Designing a minibinder for the ATP synthase epsilon chain

A surface made of strands and loops poses a mixed chemical problem: a binder must cover exposed nonpolar side chains while accommodating the charges and backbone groups among them. Here that surface belongs to the ATP synthase epsilon chain from Leptotrichiaceae, and the binder is a three-helix protein of 69 residues. All structures and changes in binding described here are computed predictions, not measurements.

Target sequence: MAKSFNIEAITPSGVTFSTTAEFLKLRTVNGDIGIMADHMPLVTELSYGEMIVKQEKGEEVRYYIDGGFMEVNKERVLILGDEIIESSQIDIERAQREKEVEESKLSKLKEEEDIARANKKIQENLMKIKIGSR

Starting binder: MERLIRMLRRFIRANQEKIEELREEADEENEEEIEEEIEILEENIAMLRRLLELVEEHGGDNLAAIAER

Structure prediction before any mutation:
Amino acid sequence: MAKSFNIEAITPSGVTFSTTAEFLKLRTVNGDIGIMADHMPLVTELSYGEMIVKQEKGEEVRYYIDGGFMEVNKERVLILGDEIIESSQIDIERAQREKEVEESKLSKLKEEEDIARANKKIQENLMKIKIGSR
Amino acid sequence: MERLIRMLRRFIRANQEKIEELREEADEENEEEIEEEIEILEENIAMLRRLLELVEEHGGDNLAAIAER
Repeated sequence: MAKSFNIEAITPSGVTFSTTAEFLKLRTVNGDIGIMADHMPLVTELSYGEMIVKQEKGEEVRYYIDGGFMEVNKERVLILGDEIIESSQIDIERAQREKEVEESKLSKLKEEEDIARANKKIQENLMKIKIGSR
Repeated sequence: MERLIRMLRRFIRANQEKIEELREEADEENEEEIEEEIEILEENIAMLRRLLELVEEHGGDNLAAIAER
């Protein structure tokens, strides 16, 4: 029986959630991090990936997040992201199409920065497909 | 920290613009639902502004100092 804490998630469109959790796992630019109640204060940049919220009674809700920032303080955890999508709401077909578009570009790209950008988009869409297909 | 400041300002503006859009879409049938959405957006803006103030007070590049608040 774990102590719970509040999570507030905010996007530019105003699509948000406010929930109580026992555990939060997500990716930072420095690796994966797990947050429990009374975690030390923290502000960090997030990487794209899966965000897992373990609620009371063992329920887990999974999200795709496209990066952003997280603030942990004594009052709550704040998540800022441009795109935060619950796994059940992920448009898998669109993610597959976007992946294929980026894949078709790779053989034609010459600059390292352009190749890296295309590969990142491919990986982001693969992550959406993985999360949405669970 | 400059990225966080830019994100916070962008998110505040976007949430403010959404409020204005909702007010323009309000009618007698959806007024109560729209007011609830606006309240949520106002709470978002308040949280974002508090964080922005902290980041600006500490020079924008000191994540550890901000977290200690």

Each trial makes one or more swaps in the working design, the best binder so far. Target residues are always marked as the target's, and all others belong to the binder.

Problem 1. What happens with R3→E and L4→F in helix 1, together with M47→I in helix 2?

Solution. Predicted affinity is about the same, and the starting binder remains the working design. R3 forms a salt bridge with target E45, whereas E3 rests against target F69. F4 keeps leucine's contact with target F69 and adds target V43, while position 47 moves from target E8 to target I10. The new nonpolar contacts may offset the lost charge pair.

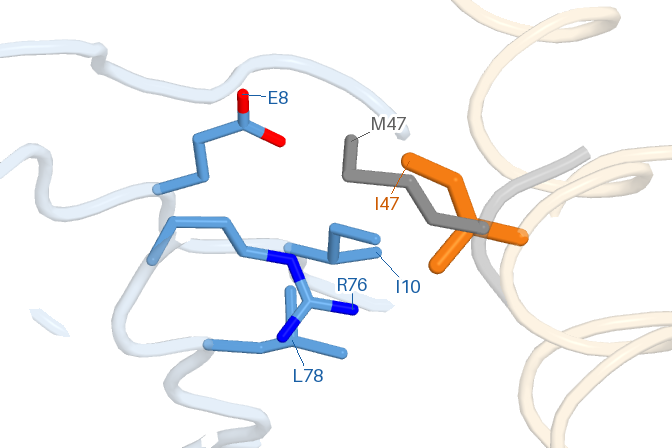
M47→I is shown with the old side chain in gray, the new one in orange and target E8, I10, R76 and L78 in blue. Each close-up shows one of several predicted models, with close polar atoms joined by dashes; some don't hold up in repeat predictions, and the text doesn't count them.

Problem 2. How does the design respond to M47→F plus L63→A and E68→Q in helix 3?

Solution. It underperforms severely in silico, so the swaps are dropped. Beforehand, M47 lies against target E8, L63 covers target V43 and E68 grazes target P41. The variant cannot be placed reliably on the target. Lost cover from the leucine or crowding by the new ring could be responsible.

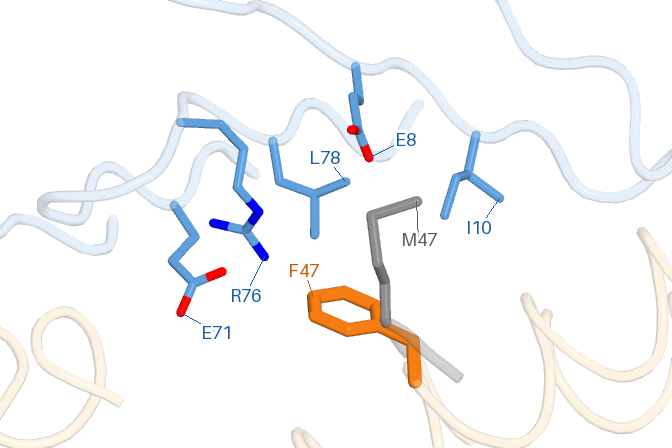
M47→F is shown near target E8, I10, E71, R76 and L78.

Problem 3. What follows from changing a leucine in each helix, with L4→I, L48→F and L63→R?

Solution. Predicted affinity is lower, and the leucines stay. I4 adds target E45 and G68 to the existing contact with target F69, and F48 meets target I10 and L80 as L48 does. R63, however, leaves target V43, plausibly because a charged group suits valine poorly. The binder also shifts: M7, F11 and A14 lose contacts while R3, N15 and M47 gain some, so no single swap can be blamed.

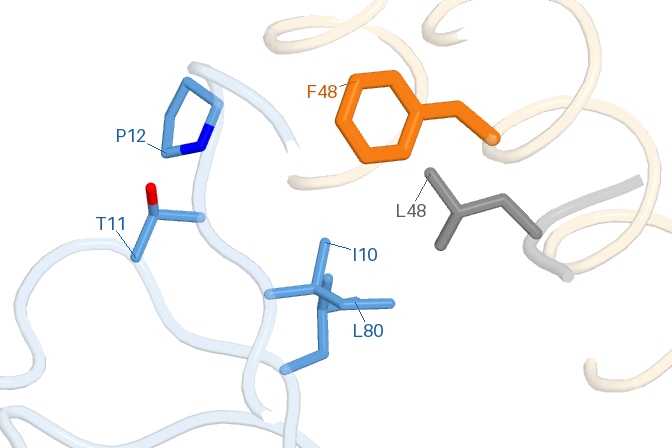
L48→F is shown beside target I10, T11, P12 and L80.

Problem 4. What is the effect of L48→A, L63→F and A67→F?

Solution. The set is predicted to be very harmful and is discarded. In the working design, L48 covers target I10 and L80, L63 meets target V43, and A67 sits against target P41 and L42. No dependable bound arrangement emerges for the variant. Alanine may leave a hollow under helix 2, and the rings may crowd helix 3.

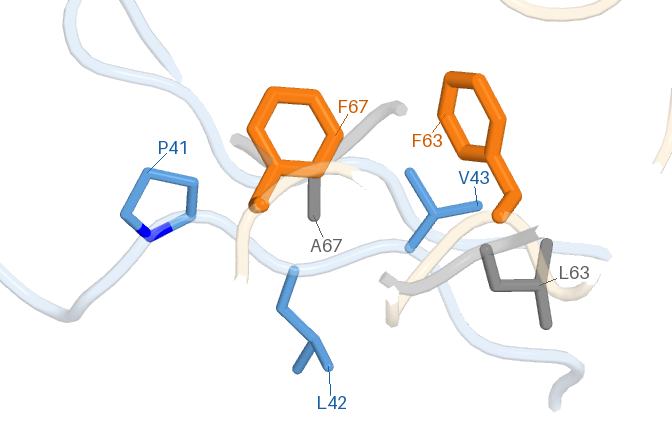
A67→F and L63→F are laid onto the earlier design's pose beside target P41, L42 and V43.

Problem 5. How does L8→E in helix 1 fare alone?

Solution. It is predicted to impair binding, so L8 stays. Leucine rests on target L80, which glutamate only brushes. The likely cost is trading a nonpolar contact for a carboxylate that prefers water.

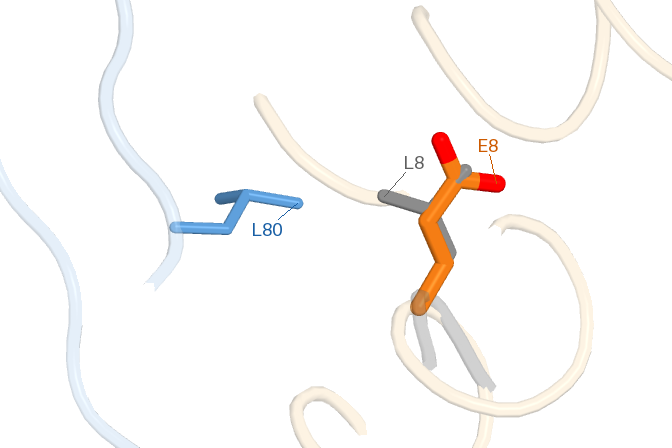
L8→E is shown next to target L80.

Problem 6. What does I40→Q do in helix 2?

Solution. The swap is predicted to be harmless, but brings no gain and is not kept. Both side chains only skim target T16, suggesting that little depends on this position.

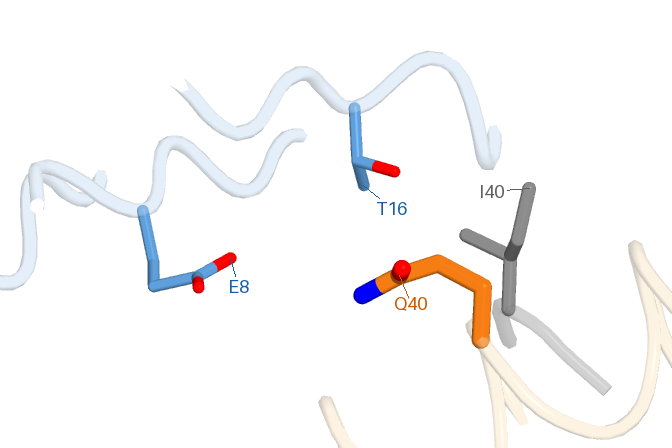
I40→Q is shown with target E8 and T16.

Problem 7. What comes of combining R10→L, N44→S and A67→V, one in each helix?

Solution. Predicted affinity is much lower, and the working design stands. Leucine cannot replace the salt bridge from R10 to target D82. Where N44 lies against target I10, the shorter serine only grazes target I10 and V15. V67 keeps target P41 but trades target L42 for N73, and L41 leaves target G14. The lost charge pair is a plausible cause, though it is not isolated.

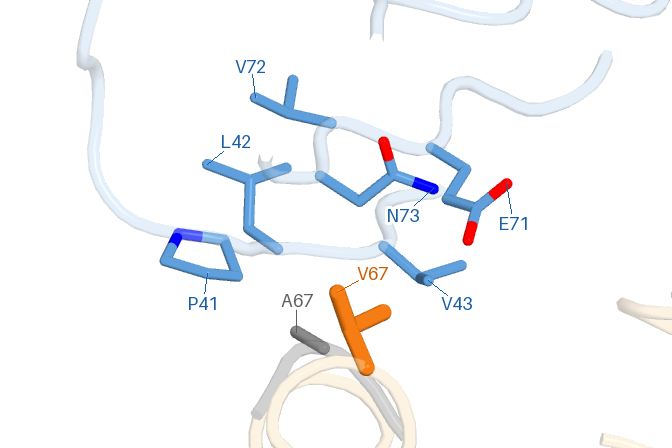
A67→V is shown among target P41, L42, V43, E71, V72 and N73.

Problem 8. How does N15→H in helix 1 compare with the working design?

Solution. It outperforms in silico, and H15 is carried forward. Asparagine forms a hydrogen bond to the backbone of target T11. Histidine bonds instead to the backbone of target P12 and also leans on that residue. A ring offering both a polar nitrogen and a flat face probably suits this proline loop. Elsewhere, M47 moves from target E8 to L78, L41 loses target G14 and L48 loses target I10.

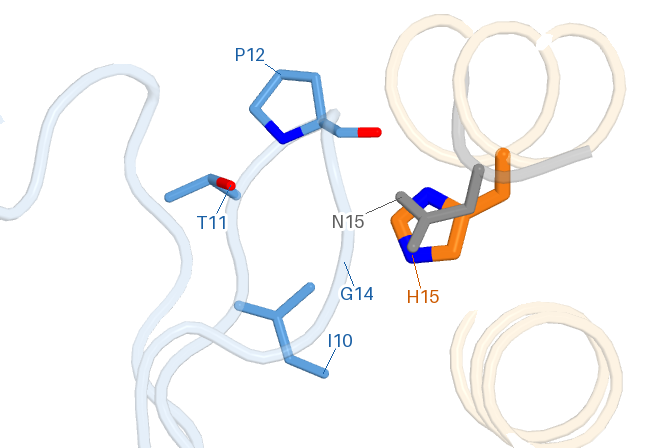
N15→H is shown beside target I10, T11, P12 and G14.

Problem 9. What about the neighbouring swap Q16→R?

Solution. Predicted binding is essentially unchanged, so Q16 stays. Neither side chain holds a contact with the target, which probably leaves the added charge without a partner there.

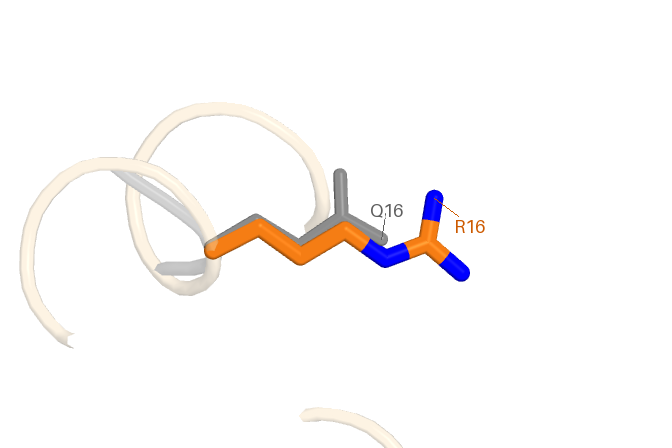
Q16→R is shown with no target residue close enough to draw.

Problem 10. What is the result of F11→G in helix 1?

Solution. This swap is predicted to impair binding greatly and is rejected. The F11 ring spans target I10, T11, P12, L80 and G81, and without it the binder has no reliable placement. Glycine removes that broad nonpolar contact and may also loosen the helix.

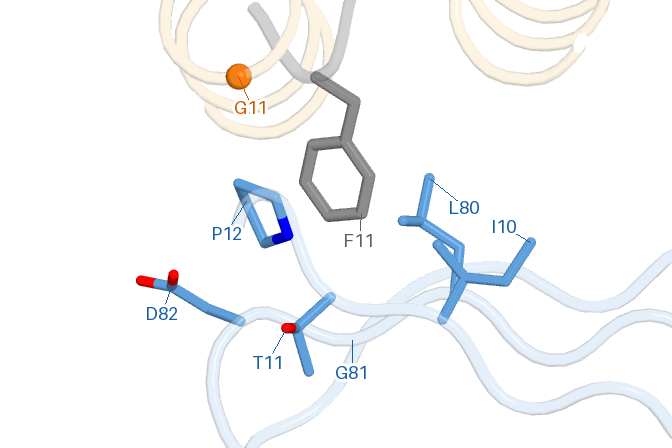
F11→G is shown against target I10, T11, P12, L80, G81 and D82.

Problem 11. How do R10→I, I40→L and N44→Q act together?

Solution. The variant underperforms by a wide margin in silico and is set aside. The salt bridge to target D82 disappears, position 40 loses its faint touch on target V15, and H15 loses its hydrogen bond to target P12. Q44 settles against target I10, which N44 only brushes at this stage, but that apparently cannot repay the lost polar interactions.

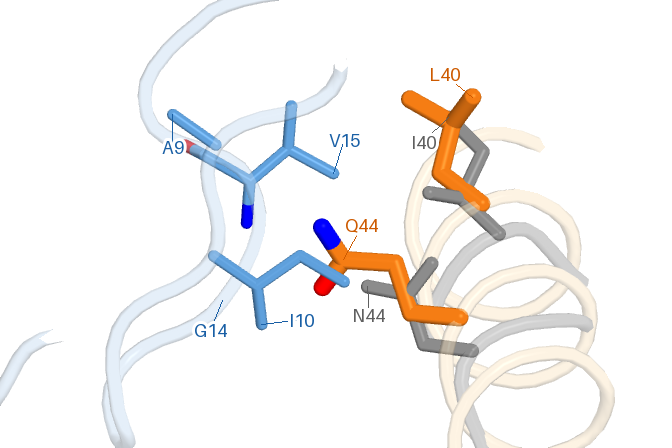
N44→Q and I40→L are shown near target A9, I10, G14 and V15.

Problem 12. What happens with E21→R in helix 1 and E43→H and M47→L in helix 2?

Solution. The combination is predicted to improve binding, and all three swaps enter the working design. E43 has no lasting target contact, whereas H43 forms a hydrogen bond with target E8. Replacing an acid with a donor plausibly suits that carboxylate. Position 47 moves from target L78 to R76, while position 21 stays off the interface. In addition, K18 bonds to the backbone of target S13, and R50 pairs with target E71, though close to the like charge of target R76. The credit belongs to the set as a whole.

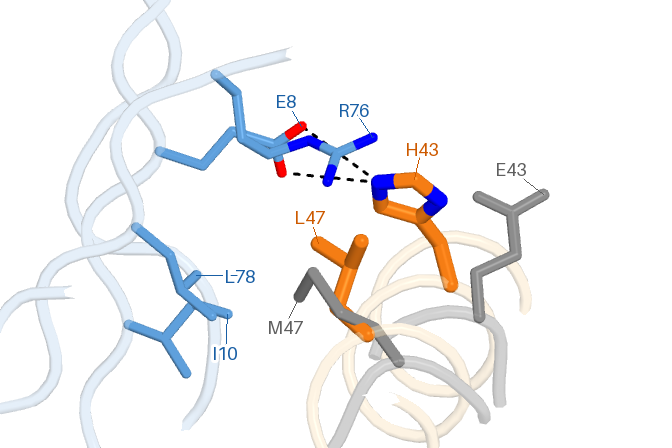
M47→L and E43→H are shown with target E8, I10, R76 and L78.

Problem 13. What do E2→R, E20→A and I40→Q change?

Solution. Together they are predicted to be neutral, and none is adopted. Positions 2 and 20, in helix 1, do not engage the target before or after. I40 now rests on target V15, and glutamine gives up that contact at no evident net cost.

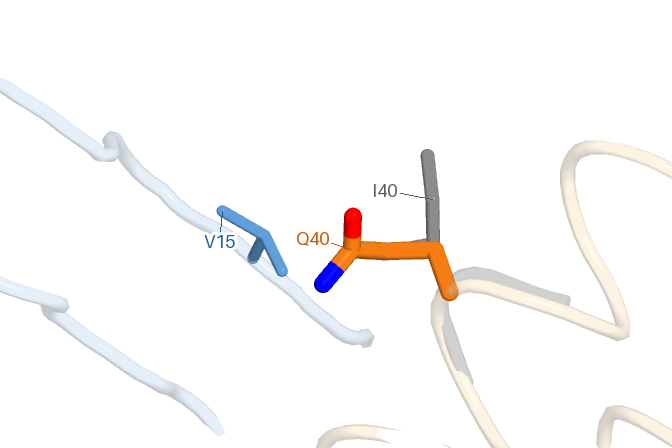
I40→Q is shown beside target V15.

Problem 14. How does I40→Q behave alone in the current working design?

Solution. Predicted affinity again holds level, and I40 stays. Contact with target V15 gives way to a light touch on target T16, supporting the inference that this contact matters little.

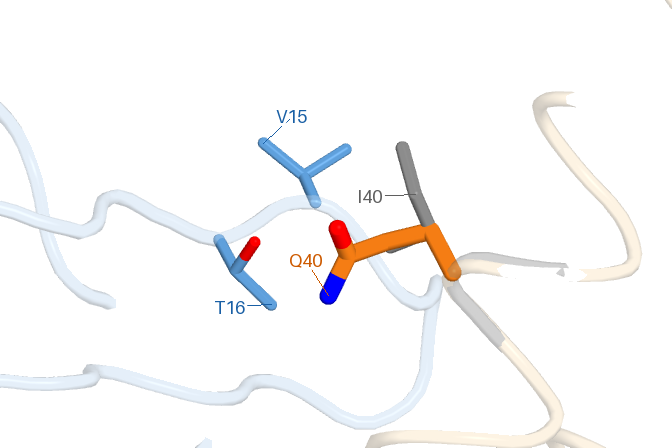
I40→Q is shown near target V15 and T16.

Problem 15. What follows from L8→F, H15→S and K18→R, all in helix 1?

Solution. These swaps are predicted to be strongly harmful and are not kept. F8 lies against target F69 and L80, where L8 now only grazes the latter. However, S15 loses histidine's hydrogen bond to target P12 and its contacts with target P12 and G14. R18 merely skims target S13 and G14, without lysine's backbone bond. Among other rearrangements, H43 loses its bond to target E8. Release of the target loop probably outweighs the added nonpolar contact.

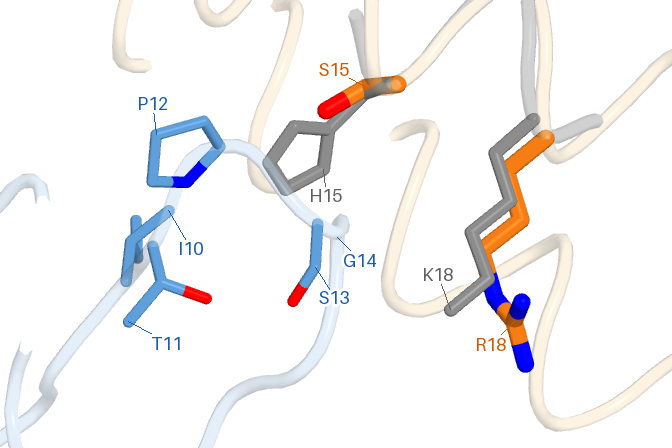
H15→S and K18→R are shown along target I10, T11, P12, S13 and G14.

Problem 16. What does the charge reversal E53→R do in helix 2?

Solution. It makes no appreciable difference to predicted binding, so E53 remains. Neither residue keeps a contact with the target, which likely explains the tolerance.

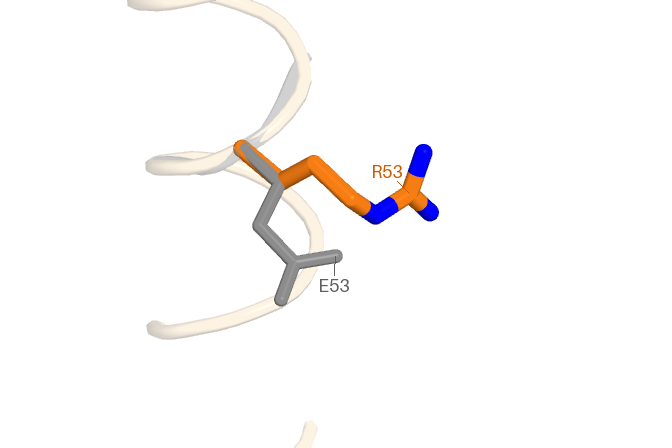
E53→R is shown with no target residue near enough to draw.

The best design overall carries N15→H, E21→R, E43→H and M47→L. Its predicted affinity is higher than the starting binder's, and its interface is modelled with confidence.

Final binder: MERLIRMLRRFIRAHQEKIERLREEADEENEEEIEEEIEILEHNIALLRRLLELVEEHGGDNLAAIAER

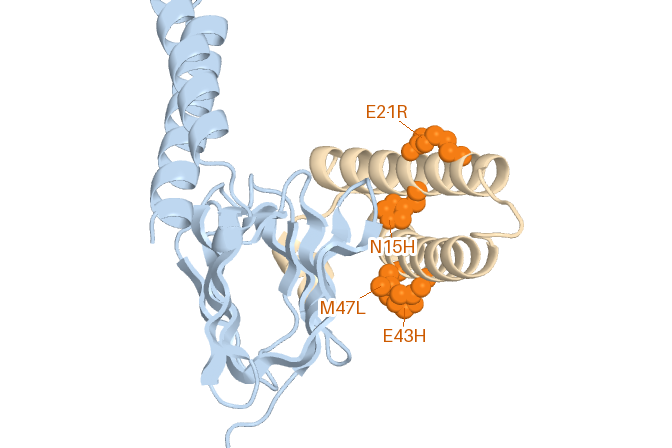
The whole final complex is shown with the target in pale blue, the binder in pale orange and the side chains that differ from the start as orange spheres.

The predictions favor a nonpolar centre bordered by polar partners. At the centre, the aromatic F11 bridges the target's I10 to P12 and L80 to D82 stretches, while L4, M7 and L48 cover the patch around target F69 and L80. Leucine is preferred to an acid at position 8, and histidine to asparagine at position 15, where it both bonds to and leans on the target loop. Positions 8, 11 and 15 have the clearest support, because each is tested alone.

Combined swaps suggest, less firmly, keeping R10 opposite target D82, K18 by target S13, N44 by target I10, and a donor such as H43 near target E8, alongside L47. Helix 3 appears best served by leucine at 63 and a small alanine at 67. Positions 16, 40 and 53 tolerate the swaps tried without benefit. The predictions argue against removing the F11 ring, placing an acid beside target L80, or giving up the bridge to target D82 or the hydrogen bonds to the loop in exchange for extra nonpolar bulk.